The binder covered a largely helical surface of the gas vesicle protein GvpL/GvpF from Actinophytocola oryzae, a nonpolar patch with acidic residues at one edge. It was a nanobody, numbered here sequentially along its chain. All structures and binding outcomes came from computational prediction, not measurement.

Target sequence: MRPAMLDGLVEVHACLRFDEEEALVAAHDERLSGTRSTYDLVTWRRARSDALLAPVAAAARGQVLLPDRVPTEERRAFLLPHEDVASARAVITALTHLAGVETECTGPLPPVSFVPAPPI

Starting nanobody: QVQLVESGGGLVQAGDSLRLSCAASGRLLRHMPMGWFRQAPGKERERVASISPDGSSTDYADSVKGRFTISRDNAKRTLYLQMNTLKPEDTAVYYCAAQVASDWLYWGQGTQVTVSS

The two are predicted to dock like this:
């Protein structure tokens, strides 16, 4: 049984992988500049993914982070209205045209990442 | 599929008005900043105007301020450029574009505007 609040909603996964050379250059510059910011590759990937996926996030009713499979990736599940799925997949896929960005897109899927665990 | 298609270009006389339209396919374009760019022969492409996703914020190149108006209708998935008091210097191919992060990622094929004196 699916909660009524999930009617008409599906799940789409976005996996972004970034060129670590760009991130390592940024981290090196922060250390040489003496800035108070401590560069963290995880934080960098999170911020870049936030910026690149903003149109998808704006259409989504929710999002969650998914476990990384490799160190250089950022994975998310988006809870989307069914009618936005085709456009969301197109946006995610097109990001591979940006330098140093590779993408995978999976879905539509049942919204399993957004369903509470069943009671024992 | 995301696709942008411009229309409304043509040959007009100096002082005339012209309205460009950009048909946008793809529902998520409503969440992207959009803009008009132009490229005259032998020149680099330049931004003419841009508009926020909800239409509440606009920006214009100095050369077109007060003459051109950008607008969008998200229900119709259409971006507009109203061009008044056209000058021969406005002659160019005009492009519709949409932005993701800091990158203008989606582009139309362009529509020619020619302003004769």
């Amino acid at each position: 049984m699916r909660p009524a609040m999930l009617d008409g909603l599906v799940e789409v996964h976005a996996c972004l992988r970034f060129d670590e050379e760009e991130a390592l250059v940024a981290a090196h510059d922060e250390r040489l500049s003496g800035t108070r910011s401590t560069y963290d590759l995880v934080t960098w990937r999170r911020a870049r993914s936030d910026a690149l996926l903003a149109p998808v996030a704006a259409a989504a009713r929710g999002q969650v982070l998914l476990p990384d499979r490799v160190p250089t990736e950022e994975r998310r599940a988006f809870l989307l209205p069914h009618e936005d799925v085709a456009s969301a997949r197109a946006v995610i896929t097109a990001l591979t045209h940006l330098a140093g960005v590779e993408t995978e897109c999976t879905g539509p899927l049942p919204p399993v990442s957004f369903v509470p665990a069943p009671p024992i | 599929q995301v696709q942008l298609v411009e229309s409304g270009g043509g040959l007009v006389q100096a002082g005339d008005s012209l309205r460009l339209s950009c048909a946008a396919s793809g529902r998520l374009l409503r969440h992207m900043p959009m803009g008009w760019f132009r490229q005259a022969p032998g020149k680099e492409r330049e931004r003419v105007a841009s508009i926020s996703p909800d239409g509440s914020s606009t920006d214009y190149a100095d050369s077109v301020k007060g003459r051109f108006t950008i607008s969008r209708d998200n229900a119709k998935r259409t971006l507009y450029l109203q061009m008044n008091t056209l000058k021969p210097e406005d002659t160019a191919v005009y492009y519709c574009a949409a932005q993701v992060a800091s990158d203008w990622l989606y582009w139309g094929q362009g529509t020619q505007v020619t302003v004769s004196s």

The nanobody's CDR1 loop lay across target residues Pro55 to Ala59 and Glu83 to Val91, while CDR3 reached Ala51, Leu52, Ala94 and Leu98. Each design was built on and compared with the template, the leading sequence at that point.

## Design 1

Gly26Val in CDR1 and Tyr106Phe in CDR3 were together predicted to boost binding. Gly26 had only grazed target Ser87, whereas valine rested against it. Phe106 kept the tyrosine's contact with target Ala94 and added Val91. Binder Val2 also reached target Ala90, although binder Arg27 lost touch with Glu83. Both substitutions plausibly improved nonpolar packing, but neither was tested alone. This design became the template.

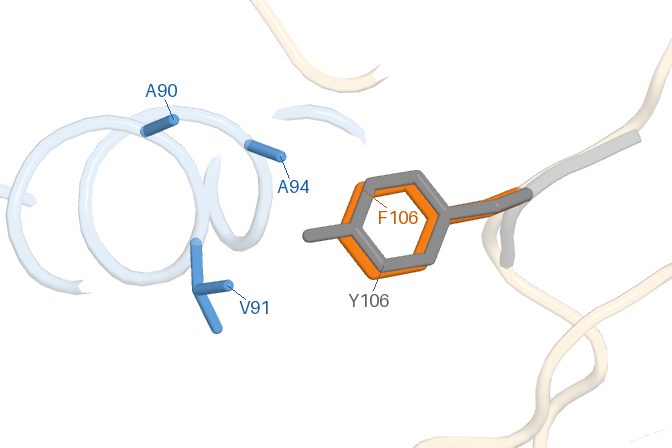
Tyr106Phe, with the old side chain in gray, the new in orange, and target Ala90, Val91 and Ala94 in blue. The close-ups each come from a single predicted structure, whose polar contacts are dashed; a bond that most other predictions lack is treated as absent in the text.

## Design 2

Ala101Gly in CDR3 scored level with the template. Alanine had rested against target Ala51, which glycine only brushed, so the methyl group apparently contributed little. The template was retained.

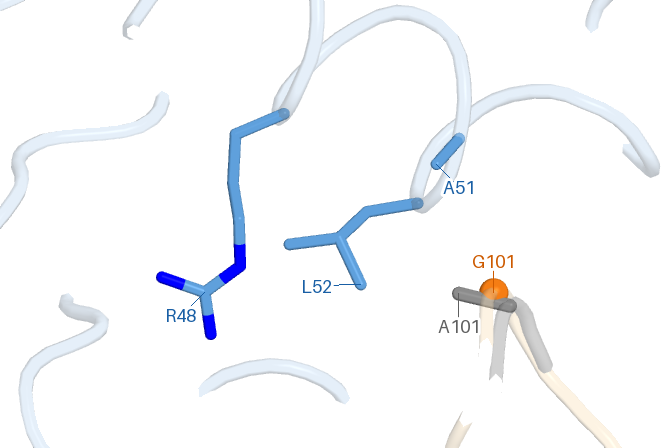
Ala101Gly beside target Arg48, Ala51 and Leu52.

## Design 3

Arg30Pro in CDR1 with Phe106Leu in CDR3 scored far below the template and was discarded. Arg30 had formed a salt bridge with target Asp84, and Phe106 had covered Val91 and Ala94. No reliable complex was predicted, so the new contacts were unknown. Proline removes the charge and restricts the backbone, while leucine offers less surface than a ring; either could have been responsible.

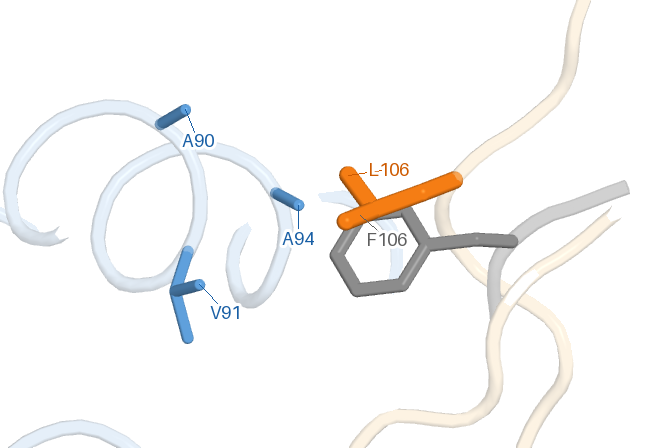
Phe106Leu with target Ala90, Val91 and Ala94.

## Design 4

Leu28Gly in CDR1 with Phe106Asn in CDR3 was predicted to diminish binding greatly, and was dropped. Leu28 had nestled among target Pro55, Val56, Ala59, Ser87, Ala88 and Val91. The variant could not be placed with confidence. Glycine would leave this hollow empty, and asparagine would bring a polar amide to Val91 and Ala94, so both may have hurt.

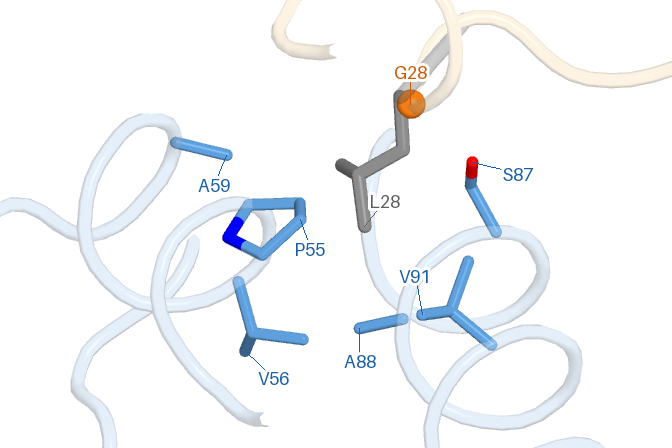
Leu28Gly, laid onto the earlier design's pose, among target Pro55, Val56, Ala59, Ser87, Ala88 and Val91.

## Design 5

Val100Phe in CDR3 made a much poorer predicted binder and was not kept. Valine had contacted target Leu52, but the variant's binding mode was uncertain. Since both side chains are hydrophobic, the ring was probably too bulky for the space.

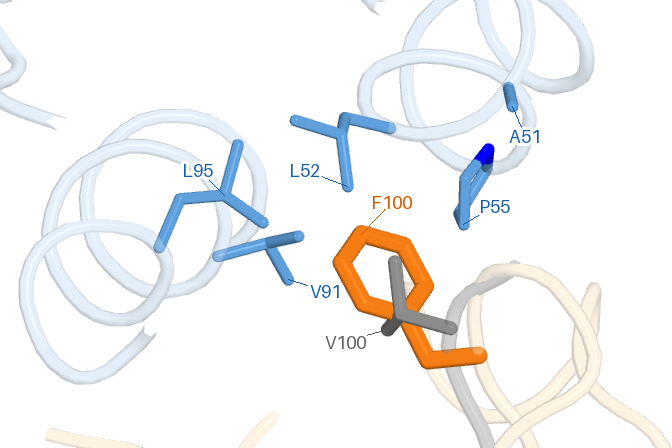
Val100Phe near target Leu52, Pro55, Val91 and Leu95.

## Design 6

His31Ile in CDR1 with Val100Ser in CDR3 scored far below the template, which stayed in place. His31 had lain against target Pro55, Ala58 and Ala59, and Val100 against Leu52. No dependable arrangement emerged for the variant. Exchanging a flat ring for a branched chain may have spoiled the fit, as may putting a small polar group beside a leucine.

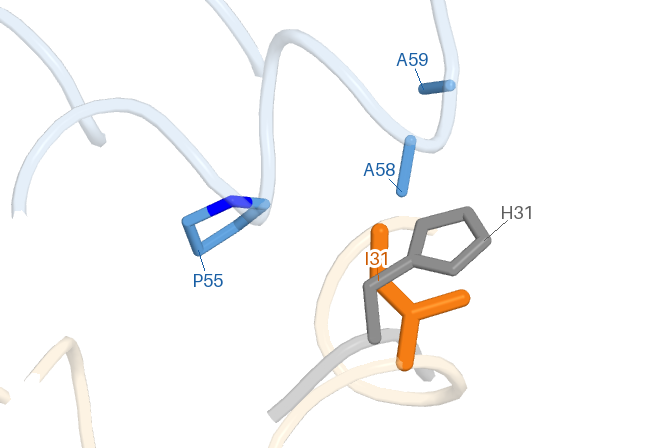
His31Ile next to target Pro55, Ala58 and Ala59.

## Design 7

Val26Leu in CDR1 gave a better predicted binder. Leucine kept valine's contact with target Ser87 and extended to Val91. Binder Arg27 regained its contact and backbone hydrogen bond with target Glu83, while binder Val2 left Ala90. The longer side chain probably covered the nonpolar helix face more fully. This design became the new template.

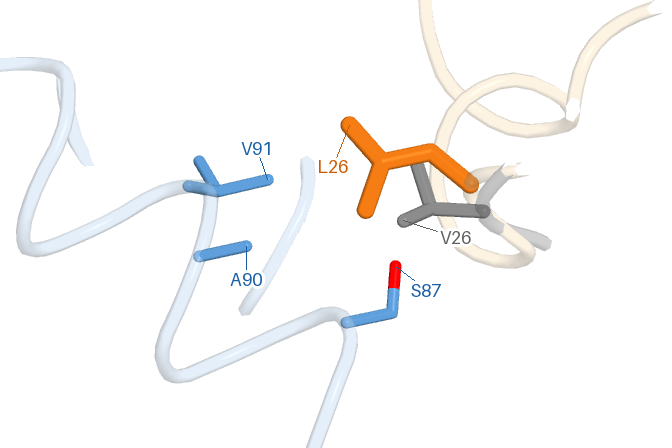
Val26Leu alongside target Ser87, Ala90 and Val91.

## Design 8

Leu28Arg with Arg30Leu, both in CDR1, was predicted to diminish binding sharply and was set aside. The variant had no trustworthy position on the target. The exchange would put a charge in the nonpolar hollow that Leu28 had filled and remove Arg30's salt bridge with target Asp84, though the separate costs were unknown.

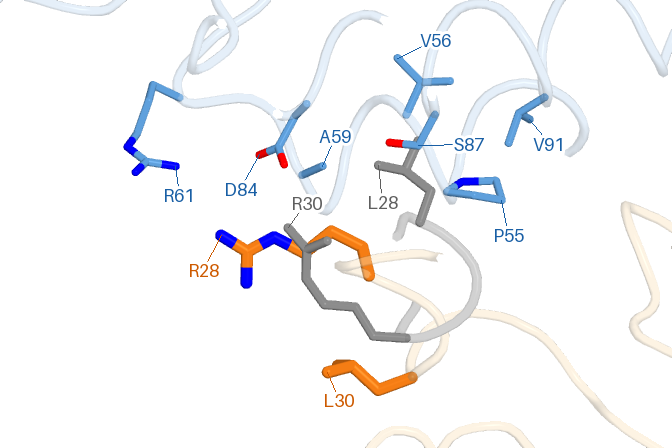
Leu28Arg and Arg30Leu with target Pro55, Val56, Ala59, Asp84, Ser87 and Val91.

## Design 9

Arg27Ser in CDR1 left predicted binding about the same. Arginine had made a salt bridge with target Asp84 and a hydrogen bond to the Glu83 backbone. Serine gave these up but hydrogen-bonded to Asp84 and preserved the backbone bond to Ser87; binder Met32 lost contact with target Val91. A polar group thus seemed sufficient here without a charge. The template kept arginine.

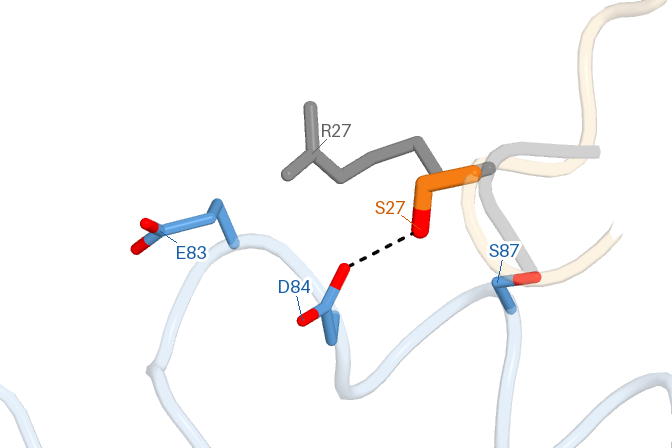
Arg27Ser facing target Glu83, Asp84 and Ser87.

## Design 10

Leu28Ile in CDR1 scored below the template and was not adopted. Isoleucine occupied the same hollow but lost leucine's contact with target Asp84 and its backbone hydrogen bond to Ser87. The binder's Arg27 hydrogen bond to Glu83 and Arg30 salt bridge with Asp84 also disappeared. Branching nearer the backbone may have shifted the loop, suggesting that shape mattered as well as hydrophobicity.

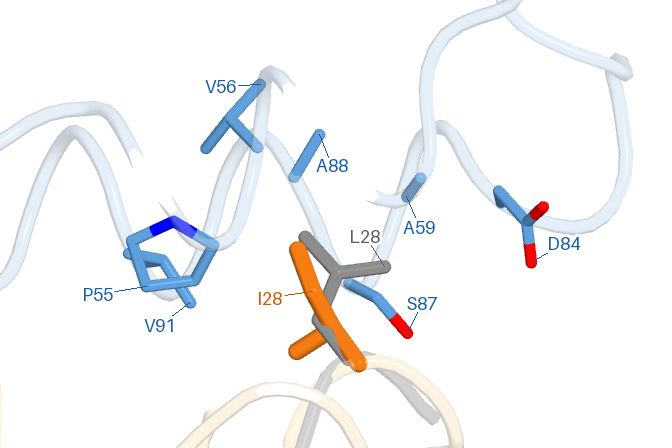
Leu28Ile amid target Pro55, Val56, Ala59, Asp84, Ser87, Ala88 and Val91.

## Design 11

With His31Phe in CDR1, predicted binding was essentially unchanged. Phenylalanine, like histidine, lay against target Pro55, Ala58 and Ala59. A flat ring seemed to serve whether or not it carried polar atoms. The template kept histidine.

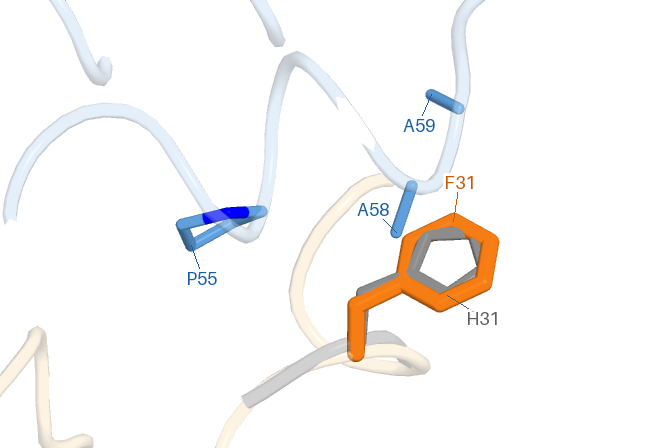
His31Phe over target Pro55, Ala58 and Ala59.

## Design 12

Leu26Ser in CDR1 with Asp103Glu in CDR3 yielded a poorer predicted binder and was dropped. Ser26 hydrogen-bonded to target Ser87 but no longer reached Val91, while Glu103 touched Leu98 as aspartate had. Binder Ala101 gained target Leu52, but binder Arg27 lost its hydrogen bonds to Glu83 and Ser87, and Leu28 left Pro55. These changes pointed toward a loosened CDR1, although a cost from Glu103 could not be excluded.

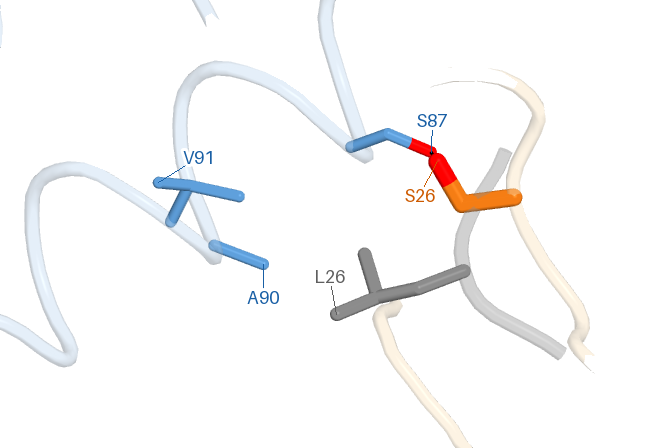
Leu26Ser near target Ser87, Ala90 and Val91.

## Design 13

Ala101Met in CDR3 was predicted to diminish binding, so alanine stayed. Methionine kept the contact with target Ala51 and added Leu52. The contacts did not explain the decline, though a long, flexible side chain may have been awkward to accommodate.

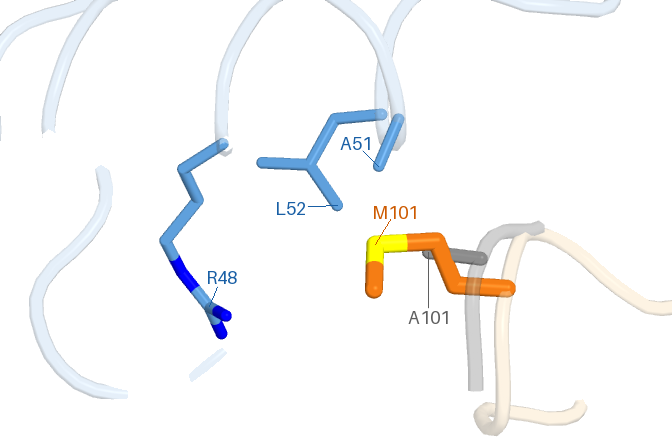
Ala101Met with target Arg48, Ala51 and Leu52.

## Design 14

Val100Ile with Ala101Gly, both in CDR3, scored on a par with the template and did not replace it. Valine had touched target Leu52 and Pro55; isoleucine touched Leu52 and Leu95. Glycine again only skimmed Ala51. As Ala101Gly alone had been neutral, position 100 appeared to tolerate a modestly larger aliphatic side chain.

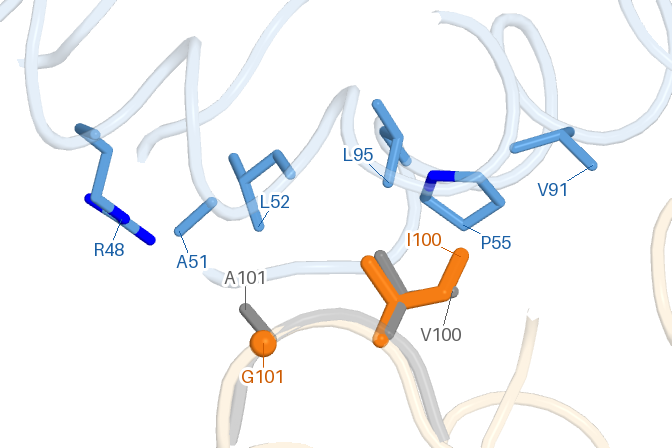
Val100Ile and Ala101Gly near target Ala51, Leu52, Pro55 and Leu95.

## Design 15

Gln99Arg in CDR3 made no appreciable difference to predicted binding. Neither side chain engaged the target consistently, so the added charge presumably had no partner there. The template was unchanged.

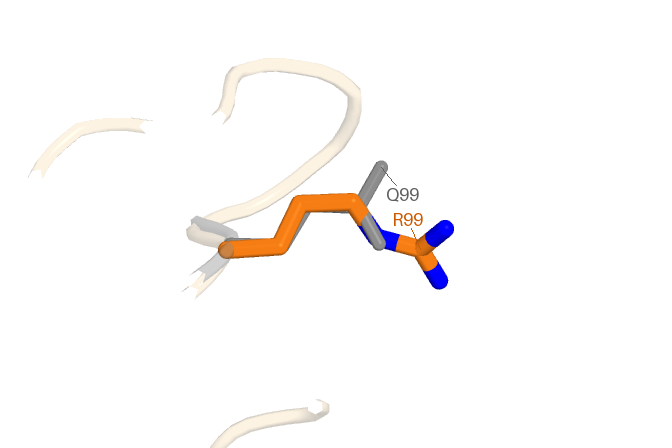
Gln99Arg, with no target residue close enough to be drawn.

## Design 16

Leu28Thr in CDR1 with Ala101Asp in CDR3 scored far below the template and was discarded. Threonine kept the backbone hydrogen bond to target Ser87, added another bond to it and still touched Val91, but lost Pro55, Val56, Ala59, Asp84 and Ala88. Asp101 stayed against target Ala51 and formed a salt bridge with Arg48, while binder Arg27 lost its bond to Glu83. The new polar interactions probably could not repay the vacated hollow, though aspartate may have carried its own cost.

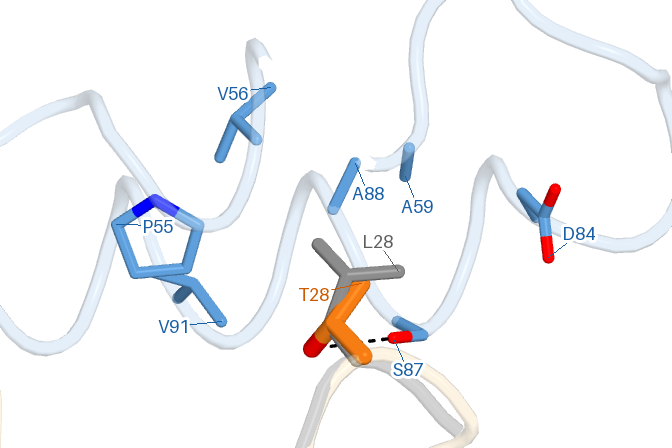
Leu28Thr with target Pro55, Val56, Ala59, Ser87, Ala88 and Val91.

## What the target favored

Design 7 was the best overall. Carrying Gly26Leu and Tyr106Phe, it was a better predicted binder than the starting nanobody, and its interface was modelled with confidence.

Final nanobody: QVQLVESGGGLVQAGDSLRLSCAASLRLLRHMPMGWFRQAPGKERERVASISPDGSSTDYADSVKGRFTISRDNAKRTLYLQMNTLKPEDTAVYYCAAQVASDWLFWGQGTQVTVSS

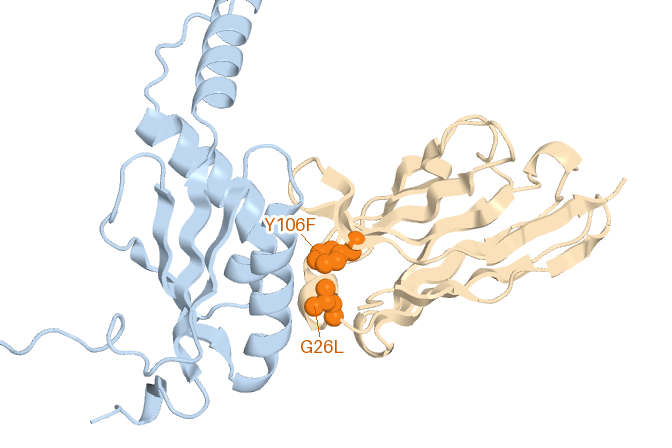
The final complex, with the target in pale blue, the binder in pale orange, and the side chains at substituted positions 26 and 106 as orange spheres.

The predictions favored nonpolar side chains shaped to fit the target's helices. Binder Leu28 appeared central, filling the hollow around target Pro55, Val56, Ala59, Ala88 and Val91; every design replacing it scored lower, even with isoleucine alone. Leucine was preferred at binder position 26, against Ser87 and Val91. Position 100 suited valine or isoleucine beside Leu52, position 31 a flat ring over Pro55, Ala58 and Ala59, and position 101 alanine or glycine. Phe106 fitted against Val91 and Ala94, though its benefit was never isolated.

At the acidic edge, binder position 27 accepted arginine or serine. Arg30 paired with target Asp84 and seemed worth keeping, although it was only replaced alongside other substitutions. The predictions argued against bulk at positions 100 and 101, and against trading nonpolar packing at positions 26 and 28 for hydrogen bonds or charge.